User: A phenylalanine on a strand of the target, with another in a loop close by, marks this site on a fatty acid-binding protein-like sequence from Haliotis. The binder is an 86-residue minibinder.

Target: MEKFIGKWQTQPKLTENFDAFADKMGVEPARREIYKNMDAVYTFSMDGKTLVGGMETKGFKQDVRFELGVPVSYKSFDGANMTSCITMKDGRFFETNKMEREGTTREWTTERYIEGGFMVGVQTKDGVSMKIKLKKL

Starting binder: MSEKVITKEEAEKLLKKLKEEYKEEFKEIAKEKKIEINLSVYKNEGKIVAVVAVFKGKELEIKTIKVKTKEELREKIKEILEELKQ

This is the structural model for those sequences.
Amino acid sequence: MEKFIGKWQTQPKLTENFDAFADKMGVEPARREIYKNMDAVYTFSMDGKTLVGGMETKGFKQDVRFELGVPVSYKSFDGANMTSCITMKDGRFFETNKMEREGTTREWTTERYIEGGFMVGVQTKDGVSMKIKLKKL
Amino acid sequence: MSEKVITKEEAEKLLKKLKEEYKEEFKEIAKEKKIEINLSVYKNEGKIVAVVAVFKGKELEIKTIKVKTKEELREKIKEILEELKQ
Repeated sequence: MEKFIGKWQTQPKLTENFDAFADKMGVEPARREIYKNMDAVYTFSMDGKTLVGGMETKGFKQDVRFELGVPVSYKSFDGANMTSCITMKDGRFFETNKMEREGTTREWTTERYIEGGFMVGVQTKDGVSMKIKLKKL
Repeated sequence: MSEKVITKEEAEKLLKKLKEEYKEEFKEIAKEKKIEINLSVYKNEGKIVAVVAVFKGKELEIKTIKVKTKEELREKIKEILEELKQ
């Protein structure tokens, strides 16, 4: 748990398999360059039993408070309705994610772990995985 | 306990109402400027939060509005939409 605490900067150049994952998710071609190159800082902290996940980019900042194993709902920066449930096993986070936008639903999972000063996230949908890396600030 | 701020349901109703109120402006801006505008409204810490995400080509501009009243929100949304028409 403690290894995840801190601020983490996106590293777009280290992302693997973005296009295949974007295809699986049905990401509009016009939005792909924006999502692929998002410049954001993610934060993770604890407030007792409550965990706090934050995201900040130019013009947008959101903190989401959650507990392990308890679904949490929130809005994405571009207006989608999100529901996530996050658990921890063997020092890794396991997330189930649901995104709802104007009658469309997308579901995927994310596994997060720490490796060499990076927080690595592996996002998977229908057997297709994208790997993202965030560098600790 | 009774809340002094809008509920999730009230925020969704407000979002629908704002989209209907500015329906023609959204349509005009989207078509003429070749942009996409995503608006969300929710409650946070006793305030109404609205996020306007503007996708313009390969650029994303996000404006976050944090106000106490629906009237203040309408004024801010109107200002943003007028700026986007420029």

How does the binder sit?

Advisor: Its three strands face the target's Phe60 and Phe77, a loop carrying Asp78, and a helix carrying Arg31 and Ile34. Every structure and outcome here is computed rather than measured. Each trial is compared with the parent sequence, meaning the best design so far.

User: The binder's Ala53, on strand 2, rests against target Asp78. Should A53S be avoided?

Advisor: Not necessarily; it is predicted to be neutral, and the parent sequence stays. Serine hydrogen-bonds to the backbone of target Phe77, perhaps just offsetting the lost packing.

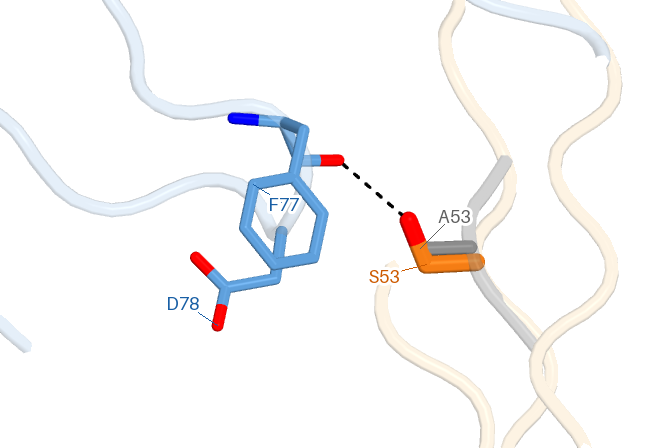
A53S beside target Phe77 and Asp78, with the old side chain gray, the new one orange and target residues blue. Dashes in these pictures mark polar contacts in a single prediction; a bond that most other predictions lack is treated as absent in the text.

User: Also on strand 2, Ala50 has no lasting target contact, while Phe55 meets target Arg31, Ile34, Tyr35 and Asp78. With A50L+F55I, does the binder hold on any differently?

Advisor: Yes, it is predicted to hold on better, and this becomes the parent sequence. Leu50 makes no lasting contact, and Ile55 keeps only target Arg31 and Ile34. The binder's Tyr42 shifts from target Lys75 to Phe60 and Lys61, while its Asn38 loses a hydrogen bond to target Arg31. The strands may settle better, but this trial cannot credit either swap alone.

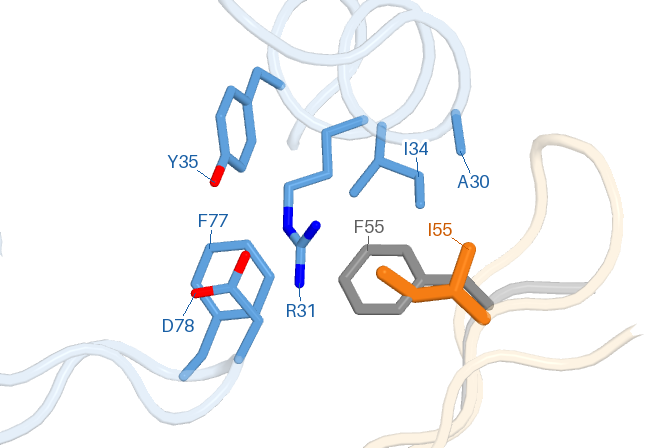
F55I with target Ala30, Arg31, Ile34, Tyr35, Phe77 and Asp78.

User: The binder's Glu12, in helix 1, grazes target Lys75, and its Asn38, on strand 1, lies against target Asp78. Would E12D+N38Q make it better?

Advisor: Probably not; it looks far worse, with no reliable predicted complex. The longer glutamine may not fit beside target Asp78, though the swaps are not separated here.

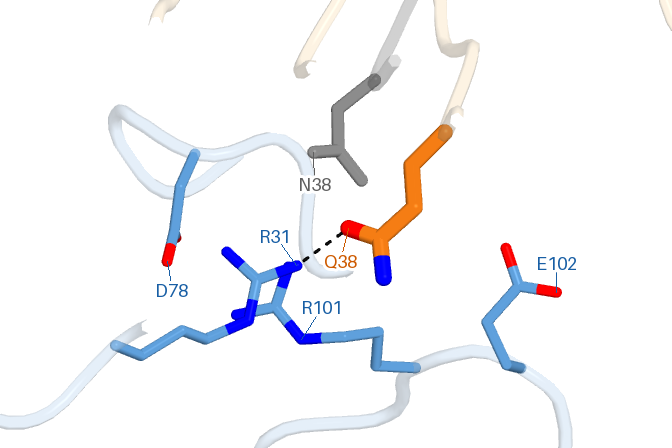
N38Q with target Arg31, Asp78, Arg101 and Glu102.

User: Ile62, on the binder's strand 3, touches target Lys58, Phe60 and Phe77. Could I62W boost predicted affinity?

Advisor: No, predicted binding falls sharply, and the binder finds no convincing position. Tryptophan is hydrophobic too, but probably too bulky against the two phenylalanines.

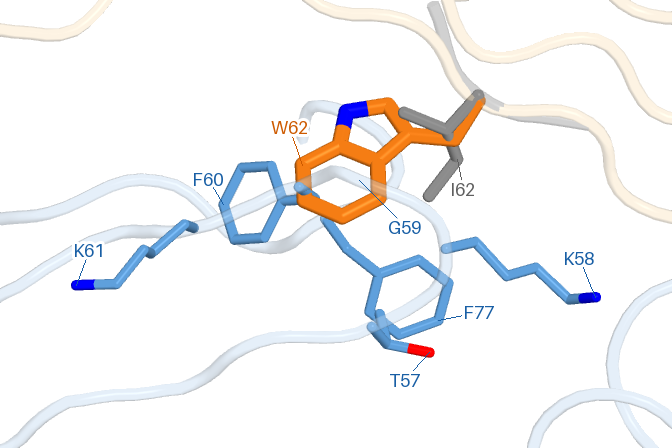
I62W laid onto the earlier design's pose, with target Thr57, Lys58, Gly59, Phe60, Lys61 and Phe77.

User: The binder's Val51, on strand 2, sits against target Phe60, and its Glu12 brushes target Lys75. So if I introduce E12P+V51Y, does binding go down?

Advisor: Yes, it is predicted to drop steeply, leaving no trustworthy complex. Proline could disrupt the helix, and tyrosine could crowd target Phe60; either might be enough.

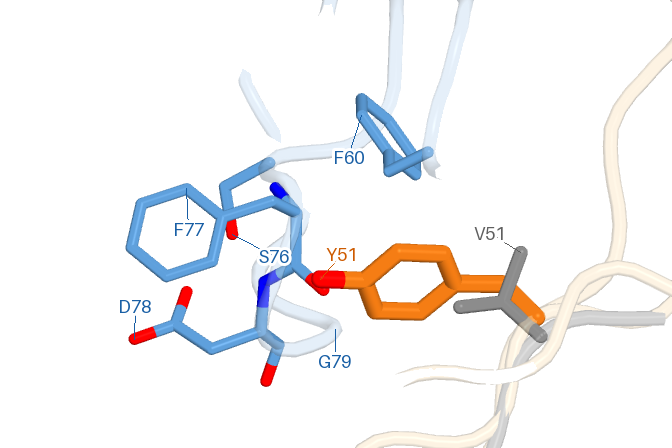
V51Y laid onto the earlier design's pose, with target Phe60, Ser76, Phe77, Asp78 and Gly79.

User: Back to the binder's Asn38, against target Asp78. Should N38R be avoided?

Advisor: Yes, predicted binding collapses, and the placement becomes uncertain. Arginine could in principle pair with aspartate, but it is long, and target Arg31 and Arg101 may repel it. Since the glutamine variant also fares badly, length is a plausible shared problem.

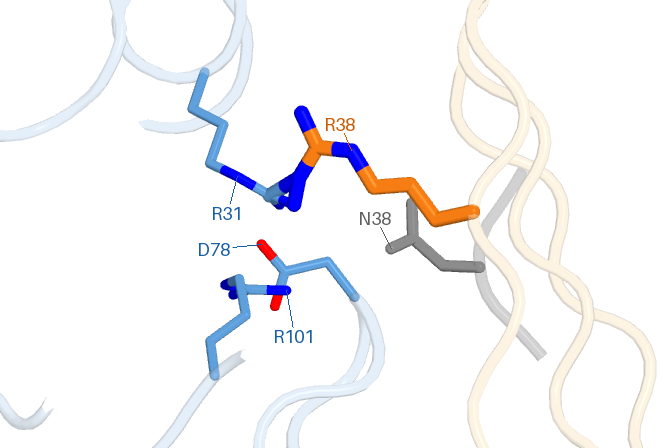
N38R with target Arg31, Asp78 and Arg101.

User: The binder's Lys8, in helix 1, has no lasting contact, and its loop residue Gly57 skims target Ala30. Does K8Q+G57V change its hold?

Advisor: Yes, it is predicted to lose hold badly, with no dependable arrangement. The contacts don't explain this. Valine, branched close to the backbone, might strain the loop, but neither swap is isolated.

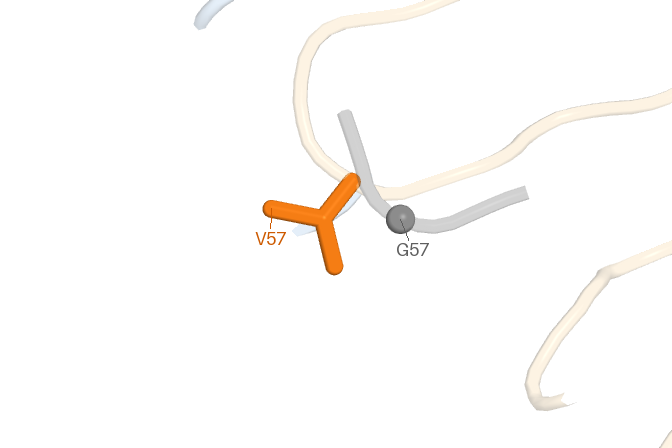
G57V, with no target residue close enough to be drawn.

User: Take the binder's Glu12 and Gly57 again, lightly touching target Lys75 and Ala30 respectively. Would E12D+G57Q make it better?

Advisor: Probably not; predicted binding looks unchanged, so the parent sequence stays. Asp12 forms a salt bridge with target Lys75, and Gln57 has no lasting contact. Losses elsewhere, including the binder's Asn38 against target Asp78, may cancel the gain. Glycine thus seems dispensable at 57, and N38Q becomes the likelier culprit in E12D+N38Q.

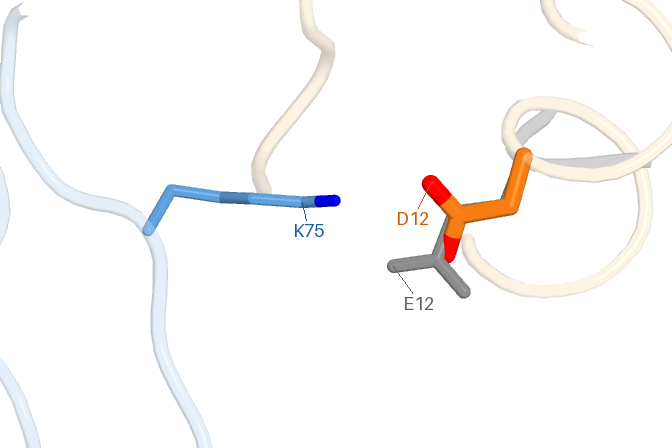
E12D with target Lys75.

User: The binder's Ile55 leans on target Arg31 and Ile34. Could reverting it with I55F boost predicted affinity?

Advisor: No, it is predicted to weaken binding. The ring adds contact with target Asp78, while the binder's Asn38 trades its packing there for a backbone hydrogen bond. With Leu50 unchanged, this isolates a preference for isoleucine, perhaps because it leaves more room around that aspartate.

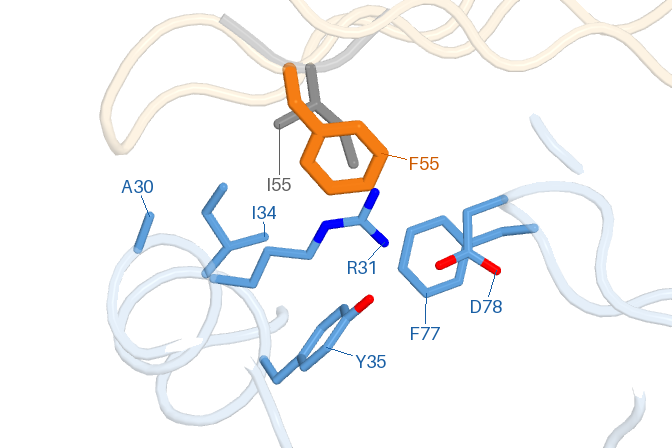
I55F with target Ala30, Arg31, Ile34, Tyr35, Phe77 and Asp78.

User: Leu60, on the binder's strand 3, nestles among target Ile34, Lys58 and Phe77. If I introduce L60N, does binding go down?

Advisor: Yes, the predicted drop is large, and no credible complex emerges. Asparagine is similar in size but polar, so it probably cannot cover this greasy patch without burying an unsatisfied amide.

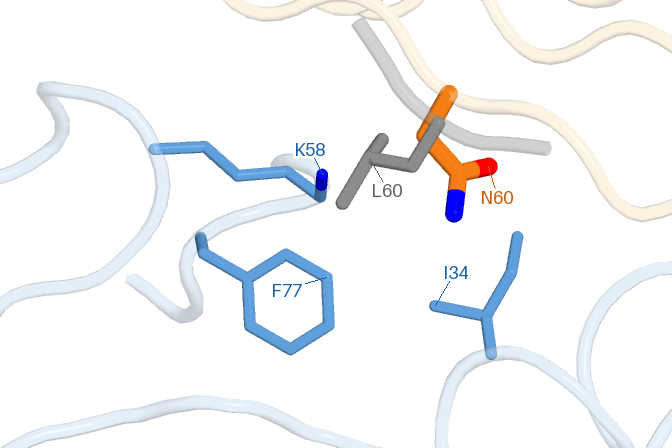
L60N laid onto the earlier design's pose, with target Ile34, Lys58 and Phe77.

User: The binder's Tyr42, on strand 1, contacts target Phe60, Lys61 and Gln62 and hydrogen-bonds to the Lys61 backbone. Its Ala53 just reaches target Phe77 and Asp78. Should Y42Q+A53H be avoided?

Advisor: Yes, predicted binding is far weaker, with no settled placement. Glutamine may give up hydrophobic packing, and histidine may overfill a spot that accepts alanine or serine. The blame cannot be divided.

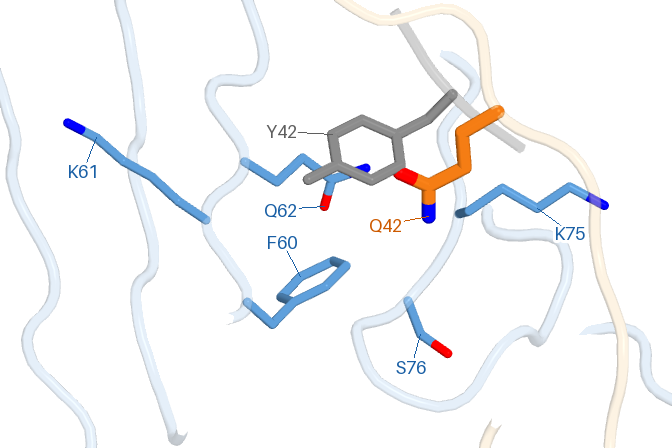
Y42Q with target Phe60, Lys61, Gln62, Lys75 and Ser76.

User: The binder's Lys8 has no lasting partner on the target. With K8E, does it hold on any differently?

Advisor: Yes, it is predicted to hold on better, making this the parent sequence. Glu8 has no lasting partner either, though the binder's Asn38 regains its hydrogen bond to target Arg31. The contacts explain little; negative charge may suit a site with several lysines and arginines.

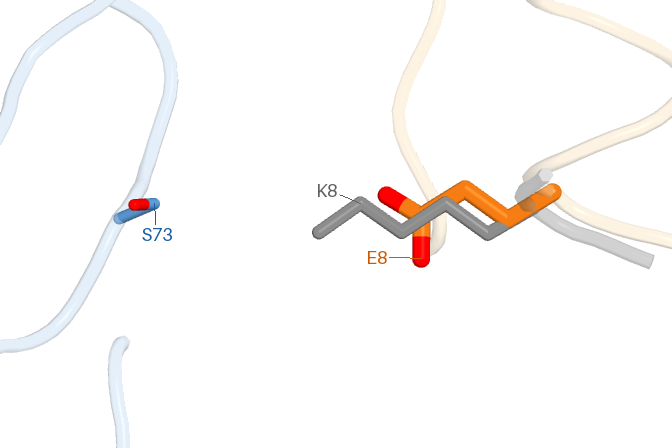
K8E with target Ser73.

User: The binder's Tyr42 now touches target Phe60, Gln62 and Lys75, still hydrogen-bonding to the Lys61 backbone. Would Y42I make it better?

Advisor: Probably, yes; predicted binding improves, and the swap joins the parent sequence. Isoleucine keeps the packing without the hydrogen bond. Hydrophobic contact seems to be what counts here, and isoleucine also suits a strand.

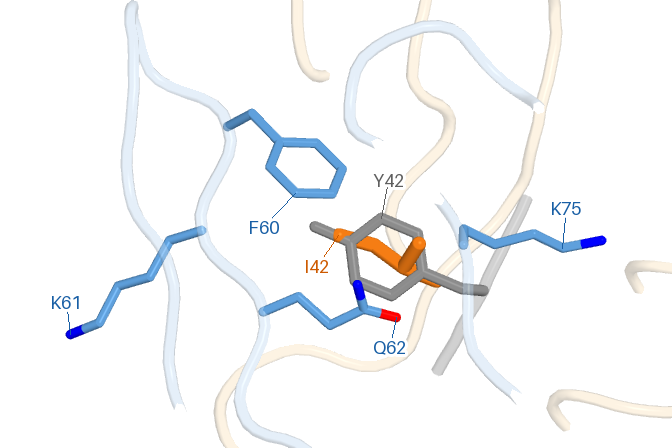
Y42I with target Phe60, Lys61, Gln62 and Lys75.

User: Next door, the binder's Val41 only brushes target Lys75. Could V41Y boost predicted affinity?

Advisor: No, it is expected to lower affinity, so valine stays. Tyrosine makes the same faint contact, which explains nothing. Neighboring strand residues point opposite ways, so it may disturb the binder's own core.

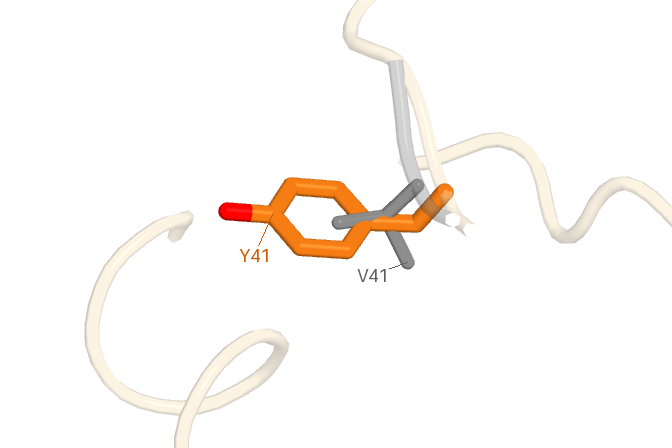
V41Y, with no target residue close enough to be drawn.

User: Glu59, on the binder's strand 3, grazes target Ile34. So if I introduce E59L, does binding go down?

Advisor: No, it is predicted to hold steady, and the parent sequence stays. Leucine also just grazes target Ile34, probably too lightly for its hydrophobicity to help.

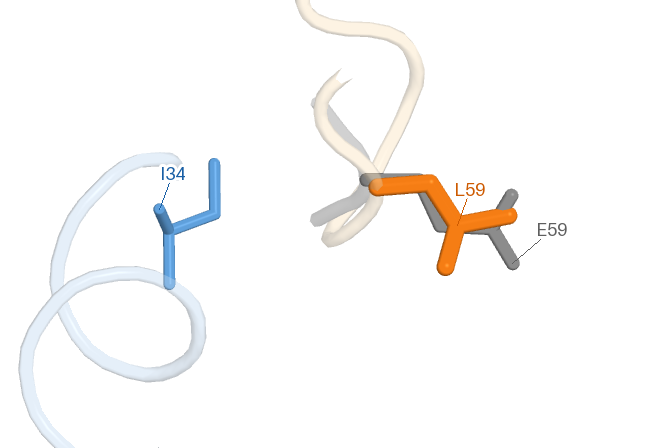
E59L with target Ile34.

User: Along the same strand, Thr64 lightly touches target Gly59 and Phe60. Should T64S be avoided?

Advisor: Not necessarily; it is neutral in the prediction, and is not carried forward. Serine hydrogen-bonds to the target Gly59 backbone, but the binder's Leu60 and Ile62 lose touch with target Lys58, and its Asn38 with target Asp78. These changes may balance.

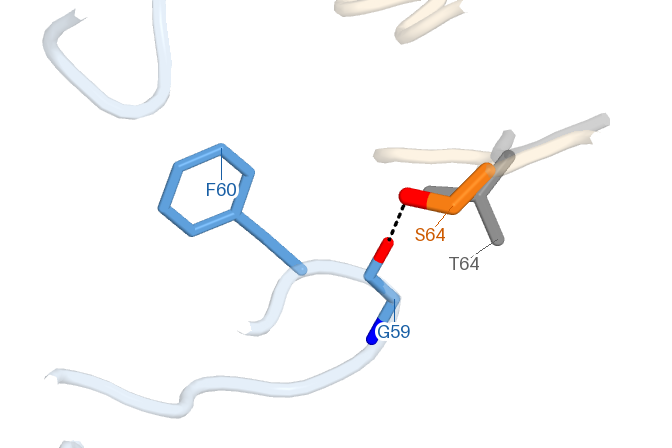
T64S with target Gly59 and Phe60.

User: Which design comes out best?

Advisor: The one carrying K8E+Y42I+A50L+F55I, predicted to bind far better than the start, with a confidently modelled interface.

Final binder: MSEKVITEEEAEKLLKKLKEEYKEEFKEIAKEKKIEINLSVIKNEGKIVLVVAVIKGKELEIKTIKVKTKEELREKIKEILEELKQ

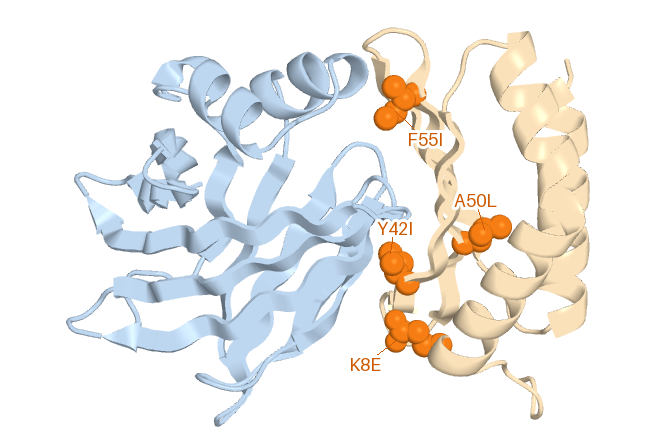
The final complex, with the target pale blue, the binder pale orange and side chains that differ from the start as orange spheres.

User: What does this target want from a binder?

Advisor: The predictions favor medium-sized aliphatic side chains on the binder's strands. Ile42, Val51 and Ile62 cover target Phe60, Leu60 and Ile62 cover target Phe77, and Ile55 and Leu60 meet target Ile34. At the rim, the binder's Glu36 forms a salt bridge with target Arg31, and its short Asn38 rests against target Asp78. Away from direct contact, glutamate is favored over lysine at binder position 8.

They disfavor aromatics at binder positions 41, 55 and 62, asparagine at 60 and arginine at 38, and prefer isoleucine to tyrosine at 42. Gln38, Gln42, Tyr51, His53, Pro12, Gln8 and Val57 are suspect in the binder only from paired swaps. Added hydrogen bonds at 53 or 64 bring no predicted gain, so close hydrophobic fit appears to matter more.